The starting design was a 67-residue minibinder that laid its first helix across the bacterial sporulation protein YqfC. Every structure and outcome described here reflects how a prediction model saw the interface, and none was measured in a laboratory.

Target sequence: MERSGKREGLLEKTAEVFDLPGDVVAGLPRIELTGSRELRMENHKGILSYGGEEIHISGGKLVVKVRGSGLELRSMNASQLLITGVITAVELE

Starting binder sequence: GDYVEDPFKNLTDEQVKVYAKIFADFARRAGSMERAREFIEDFRRQLEEAGYENVEEAIEELLRLVQ

Modelled complex:
């Protein structure tokens, strides 16, 4: 288990943890909720709207709308992103 | 378009404002001025690589959001 270092390591260099989306591998978006506090998304196509109560993420042919409070994008690279906060709804449109 | 599409191919002023908000959040959480500056420079670099024309305005918007 990685109790000792992983969360401390989240103060790591910005270059690896955040990139604006570029060419991403074509694939279906994969969304993982961990409780009501974290949402991870793979194969995203970028952020369409960003705020503490609502975040919209492109998955290509669908849009993932995350609703809640205290929402923050914690990390993002070309293929993966992590949102934290109090999540009350996730809609697919 | 292509299924694997460059999101910056059609980068609009509105999308840049969205990304400015995101980078501002990262800069505010950076924990030091040096790290905050790294986020701002990364934002600038990525806009320049995408060919976005109004980079200075976008940086100004990001800086307003960081205050």
């Amino acid at each position: 288990m990685e109790r000792s270092g992983k969360r401390e390591g989240l103060l790591e260099k910005t270059a690896e943890v955040f990139d604006l989306p570029g060419d991403v591998v074509a694939g279906l978006p994969r969304i993982e909720l961990t409780g009501s506090r974290e949402l991870r998304m793979e194969n995203h196509k970028g952020i369409l709207s960003y705020g503490g109560e609502e975040i919209h993420i492109s998955g290509g042919k669908l849009v993932v709308k995350v609703r809640g409070s205290g929402l923050e994008l914690r990390s993002m690279n070309a293929s993966q992103l992590l949102i934290t906060g109090v999540i009350t709804a996730v809609e697919l449109e | 378009g292509d299924y694997v599409e460059d999101p910056f191919k059609n980068l609009t002023d509105e999308q840049v404002k969205v990304y400015a908000k995101i980078f501002a959040d990262f800069a505010r959480r950076a924990g030091s001025m040096e790290r905050a500056r790294e986020f701002i420079e990364d934002f600038r670099r990525q806009l320049e690589e995408a060919g976005y024309e109004n980079v200075e305005e976008a940086i100004e918007e990001l800086l307003r959001l960081v205050q």

Along that helix, Val18, Tyr19, Ile22 and Asp25 covered the target's Ile47 to Tyr50, while Phe26 and Arg29 reached its strand at Glu72 to Arg74. The target's Phe18 and Leu20 also lay against the helix. Near the binder's amino terminus, Tyr3 made a backbone hydrogen bond to target Lys45, and Asp6 sat close to the like charge of target Asp23.

The first trial put leucine in place of Asp6 and serine in place of Asp25, and the design ranked far higher. Leu6 had no steady partner, but the like-charge pairing with target Asp23 was gone. Ser25 hydrogen-bonded to target Glu72, whereas the aspartate had engaged Tyr50. The pose also shifted: the helix lost contacts with target Phe18 and Leu20, binder Asp2 formed a salt bridge with target Arg74, and the backbone of binder Tyr3 paired with target Arg74 and Met76. Relief of repulsion and the new strand pairing plausibly explain the gain, though neither substitution was tested alone. This design became the parent, the running best on which further substitutions were made.

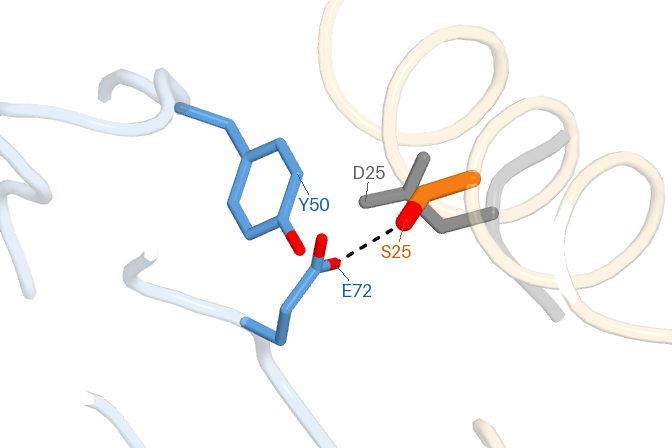
Serine in place of Asp25 near target Tyr50 and Glu72, with the old side chain in gray, the new one in orange and target residues in blue. In every panel, a dashed line is a polar contact in that particular model; the description keeps to bonds found in a majority of the models.

Histidine in place of Glu5, with isoleucine in place of Val18, was predicted to be deleterious. His5 kept the backbone pairing with target Met76 and the contact with Asn77, but lacked the glutamate's hydrogen bond to the Ala78 backbone. Ile18 still met target Ile47 and Leu48, though no longer Ser49. These losses may have outweighed new contacts from binder Phe26 and Arg29 to target Leu73.

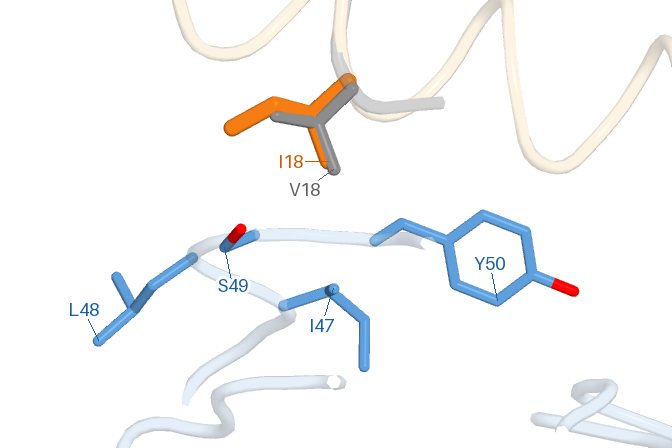
Isoleucine in place of Val18, beside target Ile47, Leu48, Ser49 and Tyr50.

With phenylalanine in place of Lys21 and lysine in place of Arg29, the third trial was far inferior by the score. Phe21 rested against target Tyr50, which Lys21 had only grazed. Lys29 preserved the salt bridge to target Glu72 and avoided the like charge of Arg74, but lost the arginine's close fit against Glu72. Charge alone may not suffice there, although the contacts do not readily explain so large a fall.

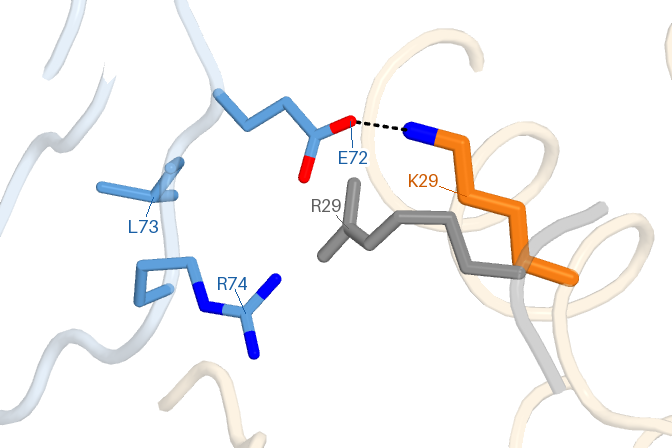
Lysine in place of Arg29, with target Glu72, Leu73 and Arg74.

Serine in place of Asp2 and tyrosine in place of Val4 gave what was expected to be a much weaker binder. Ser2 could not maintain the salt bridge to target Arg74, and binder Tyr3 lost its backbone bond to the same residue. Tyr4 lay against target Ser75, whereas the valine had met Met76. Together, the substitutions appear to have loosened the end of the paired strand.

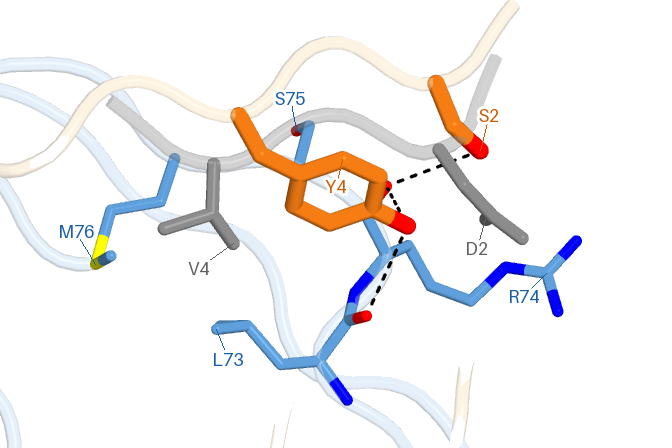
Tyrosine in place of Val4 and serine in place of Asp2, along target Leu73 to Met76.

The fifth trial, leucine in place of Val18 and tryptophan in place of Ile22, ranked far lower. In the parent, Val18 lay over target Ile47 to Ser49, and Ile22 sat among target Ile47, Tyr50 and Leu73. The variant could not be placed reliably, so its contacts are unknown. An indole ring may simply have been too large for that hydrophobic patch.

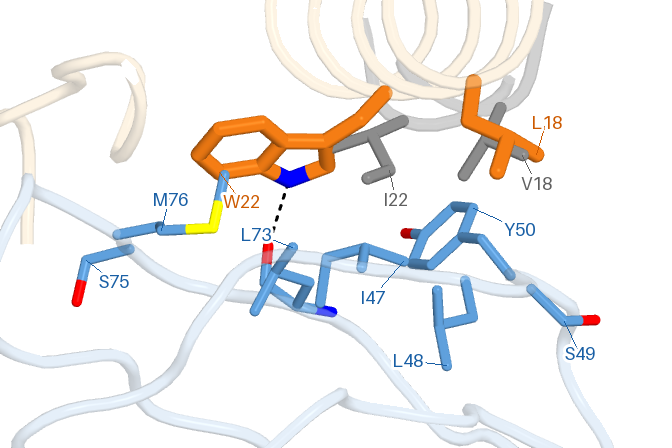
Tryptophan in place of Ile22 and leucine in place of Val18, with target residues including Ile47, Tyr50 and Leu73.

Valine in place of Ile22, together with aspartate in place of Ser25, was predicted to be beneficial. Val22 kept target Tyr50 and Leu73 while giving up Ile47. The restored Asp25 traded the serine's bond to target Glu72 for a hydrogen bond and close contact with Tyr50, despite the nearby negative charge of Glu72. Binder Lys21 also settled against Tyr50, and Val18 left target Leu48. A smaller side chain at position 22 may have let the helix engage the tyrosine more fully, but the credit cannot be divided. Both substitutions were carried forward in the new parent.

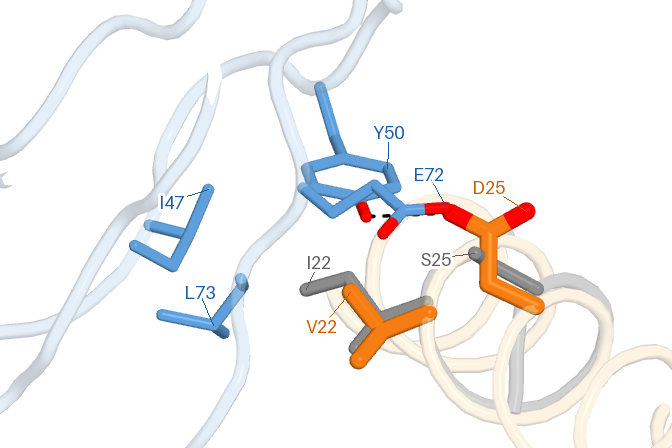
Valine in place of Ile22 and aspartate in place of Ser25, among target Ile47, Tyr50, Glu72 and Leu73.

In the seventh trial, valine in place of Tyr19 and tyrosine in place of Arg29 were predicted to weaken binding greatly. Tyr19 had hydrogen-bonded to the backbone of target Ile47, and Arg29 had formed the salt bridge with target Glu72. Valine has no hydroxyl and tyrosine no positive charge, so polar anchors at both ends of the helical contact were presumably lost. No dependable pose emerged to confirm this.

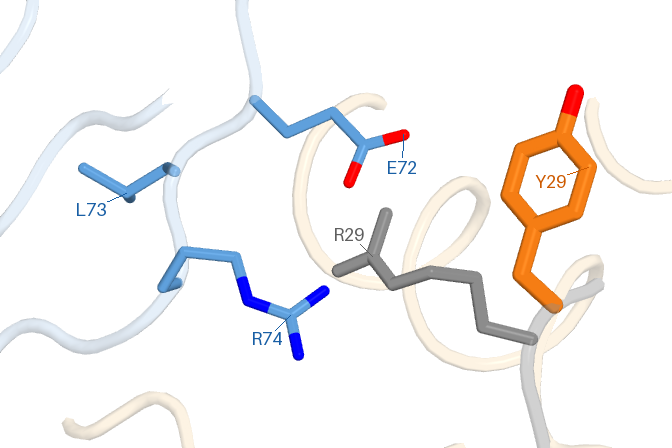
Tyrosine in place of Arg29, near target Glu72, Leu73 and Arg74.

Glutamate in place of Tyr19 and histidine in place of Lys21 left the design far inferior by the score. Glu19 scarcely reached target Ile47 and Met76, against which the tyrosine had rested, and His21 only brushed target Tyr50. Binder Asp2 and Tyr3 also lost their bonds to target Arg74. A carboxylate is probably a poor substitute for an aromatic ring beside such nonpolar side chains.

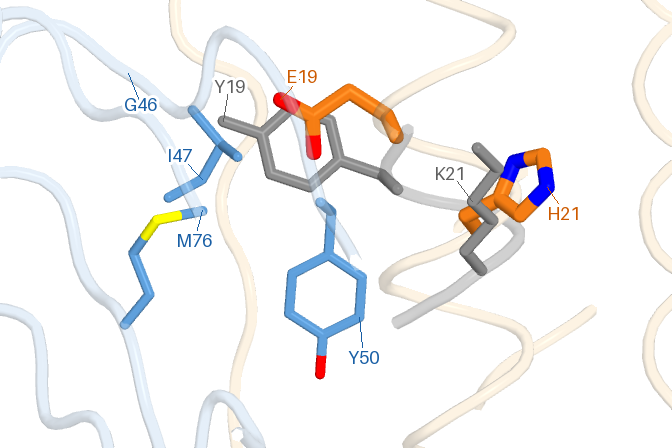
Glutamate in place of Tyr19 and histidine in place of Lys21, with target Gly46, Ile47, Tyr50 and Met76.

The ninth trial introduced leucine in place of Val4 and alanine in place of Glu5, and ranked lower. Leu4 retained target Met76 but not Leu73, while Ala5 kept the glutamate's contacts with target Met76 and Asn77. The links from binder Asp2 and Tyr3 to target Arg74 disappeared. Beta-branched residues such as valine favor an extended backbone, so leucine may have supported the strand less well.

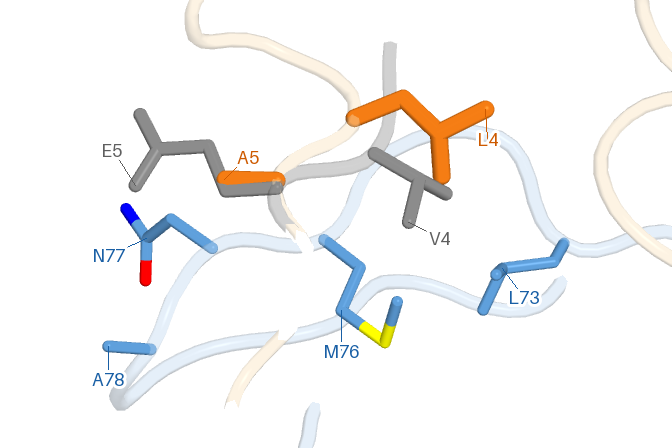
Alanine in place of Glu5 and leucine in place of Val4, beside target Leu73, Met76, Asn77 and Ala78.

Serine in place of Asp2, this time with leucine in place of Asp25, was predicted to be strongly deleterious. Leu25 made nonpolar contact with target Tyr50 and Leu73 but could not hydrogen-bond to the tyrosine. Ser2 again forfeited the salt bridge to target Arg74, and binder Tyr3 lost its backbone bond there along with its packing against Ser75 and Met76. The added hydrophobic contact apparently did not repay these losses.

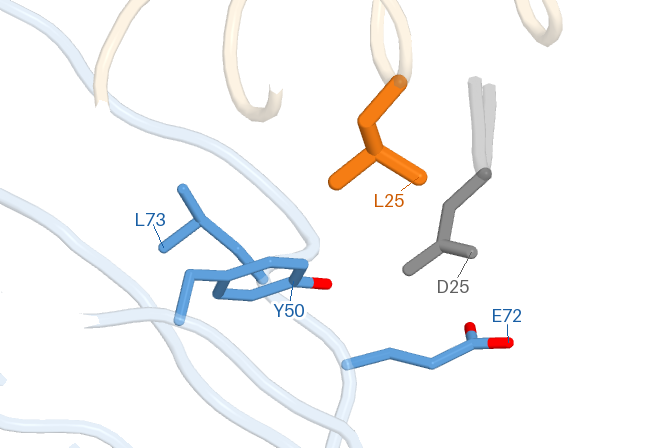
Leucine in place of Asp25, with target Tyr50, Glu72 and Leu73.

Leucine in place of Tyr3 and valine in place of Tyr19 produced a design expected to be a far weaker binder. Leu3 kept the backbone bond to target Met76, but neither the bond to Arg74 nor the ring's contacts along Ser75 to Asn77. Val19 made no lasting contact, probably being too short to reach target Ile47 and Met76. New hydrogen bonds from binder Val4 and Glu5 did not compensate.

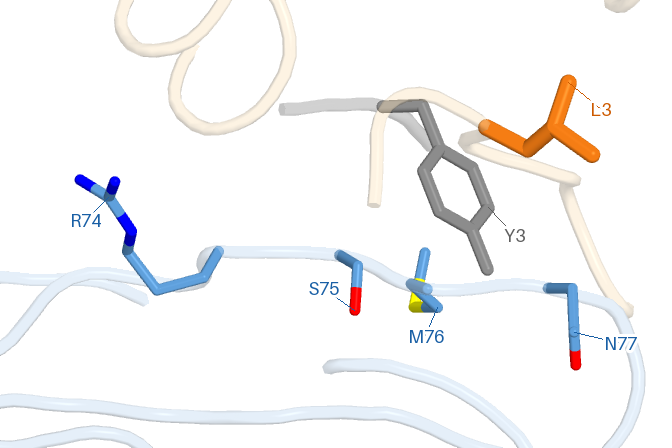
Leucine in place of Tyr3, along target Arg74 to Asn77.

The twelfth trial paired glutamine in place of Tyr3 with valine in place of Tyr19, and it too ranked far lower. Gln3 held only the backbone bond to target Met76, Val19 was again disengaged, and binder Val4 lost target Leu73 and Met76. A polar and an aliphatic residue thus fared similarly at position 3, although the shared Val19 could have dominated both results.

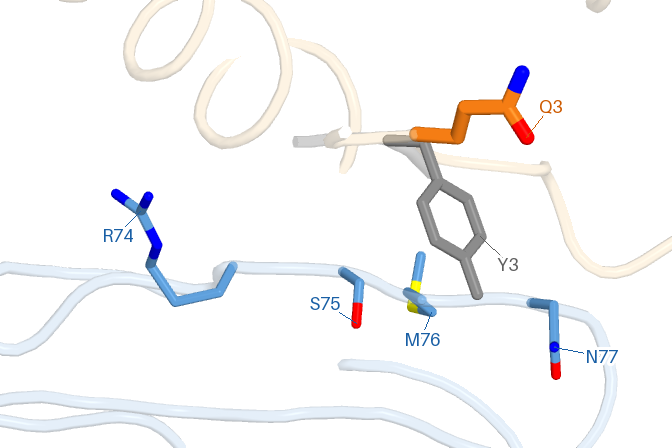
Glutamine in place of Tyr3, along target Arg74 to Asn77.

With glutamate in place of Tyr3 and isoleucine in place of Val22, the design was inferior by the score. Glu3, like the other replacements there, retained just the backbone bond to target Met76. Ile22 regained target Ile47, while binder Lys21 parted from target Tyr50. The decline was milder than in the preceding two trials, which would fit a contribution from the intact binder Tyr19 without proving it.

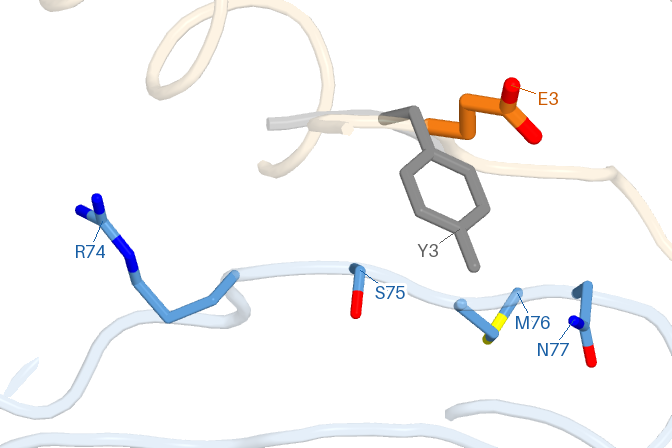
Glutamate in place of Tyr3, beside target Arg74, Ser75, Met76 and Asn77.

Methionine in place of Val22 and histidine in place of Arg29 were predicted to weaken binding severely. Val22 had fitted against target Tyr50 and Leu73, and Arg29 had spanned target Glu72 and Arg74. The variant's position was too uncertain for contacts to be assigned. Methionine may have crowded the site, and the shorter, mostly uncharged histidine would be unlikely to sustain the salt bridge.

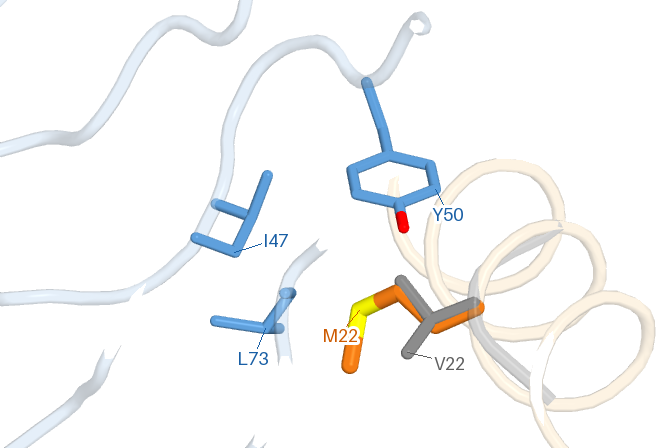
Methionine in place of Val22, laid onto the parent's pose with target Ile47, Tyr50 and Leu73.

The fifteenth trial placed arginine in place of Val22 and proline in place of Phe26, and ranked far lower. Here too the model found no convincing arrangement. Arginine brought a long, charged side chain to the hydrophobic patch at target Tyr50 and Leu73. Proline removed the ring that had leaned on target Arg74 and, lacking an amide hydrogen, probably disturbed the helix. Either could account for the result.

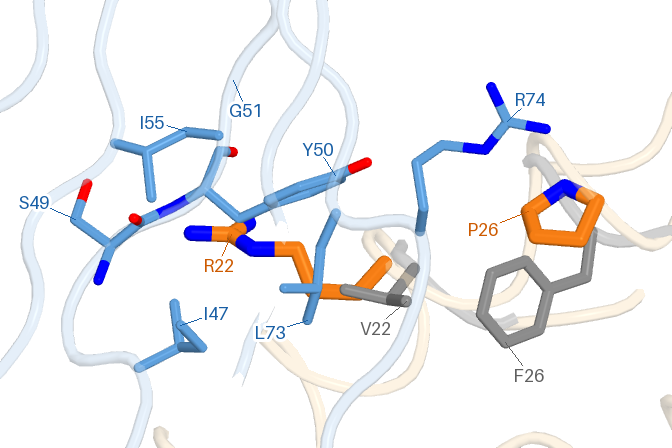
Arginine in place of Val22 and proline in place of Phe26, laid onto the parent's pose near target Ile47, Tyr50, Leu73 and Arg74.

Isoleucine in place of both Val4 and Phe26 was predicted to be neutral, and the parent was retained. Ile4 added target Ser75 to the valine's contacts with Leu73 and Met76, whereas Ile26 left target Arg74 and only skimmed Leu73. Binder Tyr3 lost some packing but kept its backbone bonds. Either both substitutions were tolerated or their effects cancelled.

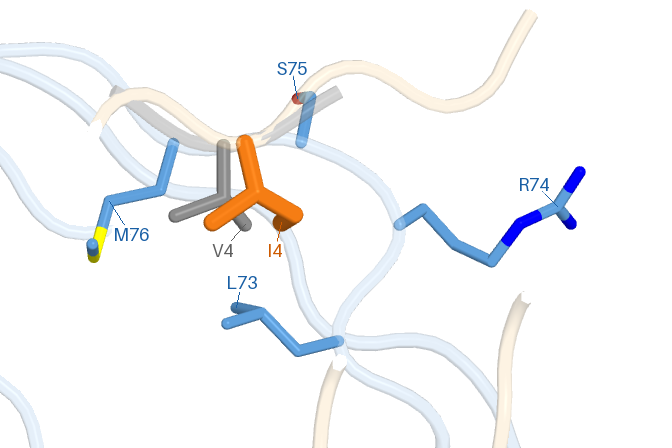
Isoleucine in place of Val4, along target Leu73 to Met76.

Glutamate in place of Asp2 and leucine in place of Val22 made the design far inferior by the score. Glu2 preserved the salt bridge to target Arg74, and Leu22 met Tyr50 and Leu73 on the target just as valine had. Binder Val4 lost target Leu73 and binder Lys21 lost target Tyr50, but other contacts formed. Leucine's different shape may have displaced its neighbors, yet the contacts leave the size of the drop unexplained.

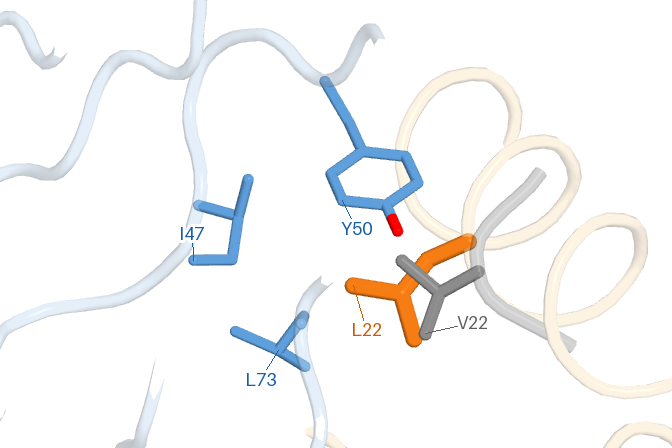
Leucine in place of Val22, among target Ile47, Tyr50 and Leu73.

Glutamine in place of Asp2, combined with isoleucine in place of Val4, was predicted to be deleterious. Ile4 made the same contacts as in the sixteenth trial. The uncharged Gln2, however, found no steady partner, and binder Tyr3 lost its backbone bond to target Arg74 as well as some packing. Since Ile4 had appeared in a neutral variant, the missing salt bridge to Arg74 is the likelier cause.

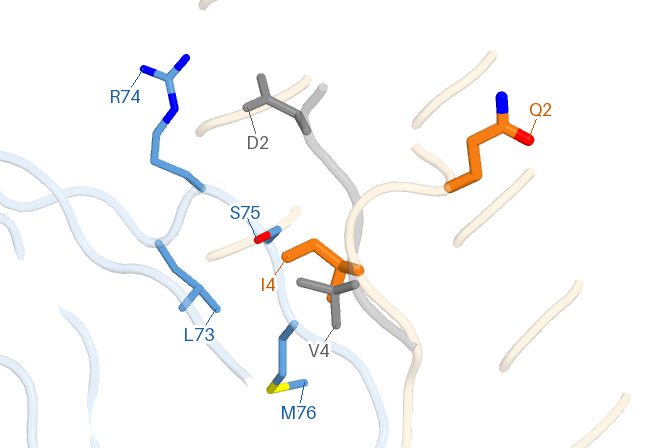
Isoleucine in place of Val4 and glutamine in place of Asp2, along target Leu73 to Met76.

The best design overall was that of the sixth trial. It ranked far higher than the start and had a confidently predicted interface, yet differed only by leucine in place of Asp6 and valine in place of Ile22.

Final binder sequence: GDYVELPFKNLTDEQVKVYAKVFADFARRAGSMERAREFIEDFRRQLEEAGYENVEEAIEELLRLVQ

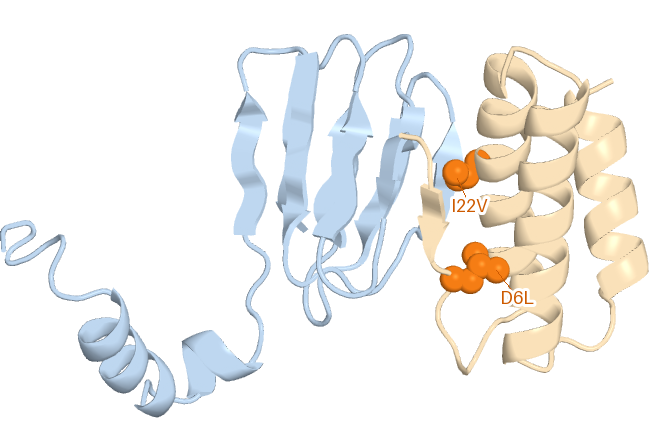
The final complex, with the target in pale blue, the binder in pale orange and the side chains that differ from the start as orange spheres.

Against this target, the predictions favored a binder that paired a short strand with target Arg74 to Met76 and laid a helix over target Ile47, Tyr50 and Leu73. Because substitutions came in pairs, the preferences at single positions remain inferences. At the binder's amino terminus, they were an aspartate at position 2 for target Arg74, a tyrosine at 3 to lie along the target strand, a beta-branched hydrophobic residue at 4, backbone pairing at 5 and an uncharged residue at 6.

On the helix, the predictions favored tyrosine at 19 to reach the backbone of target Ile47, a compact valine at 22, lysine at 21 and aspartate at 25 around target Tyr50, and arginine at 29 for target Glu72. Position 26 appeared to accept phenylalanine or isoleucine. They disfavored long, bulky or charged side chains at 22, proline within the helix, removal of the tyrosine at 3 or 19, and loss of the acidic group at 2.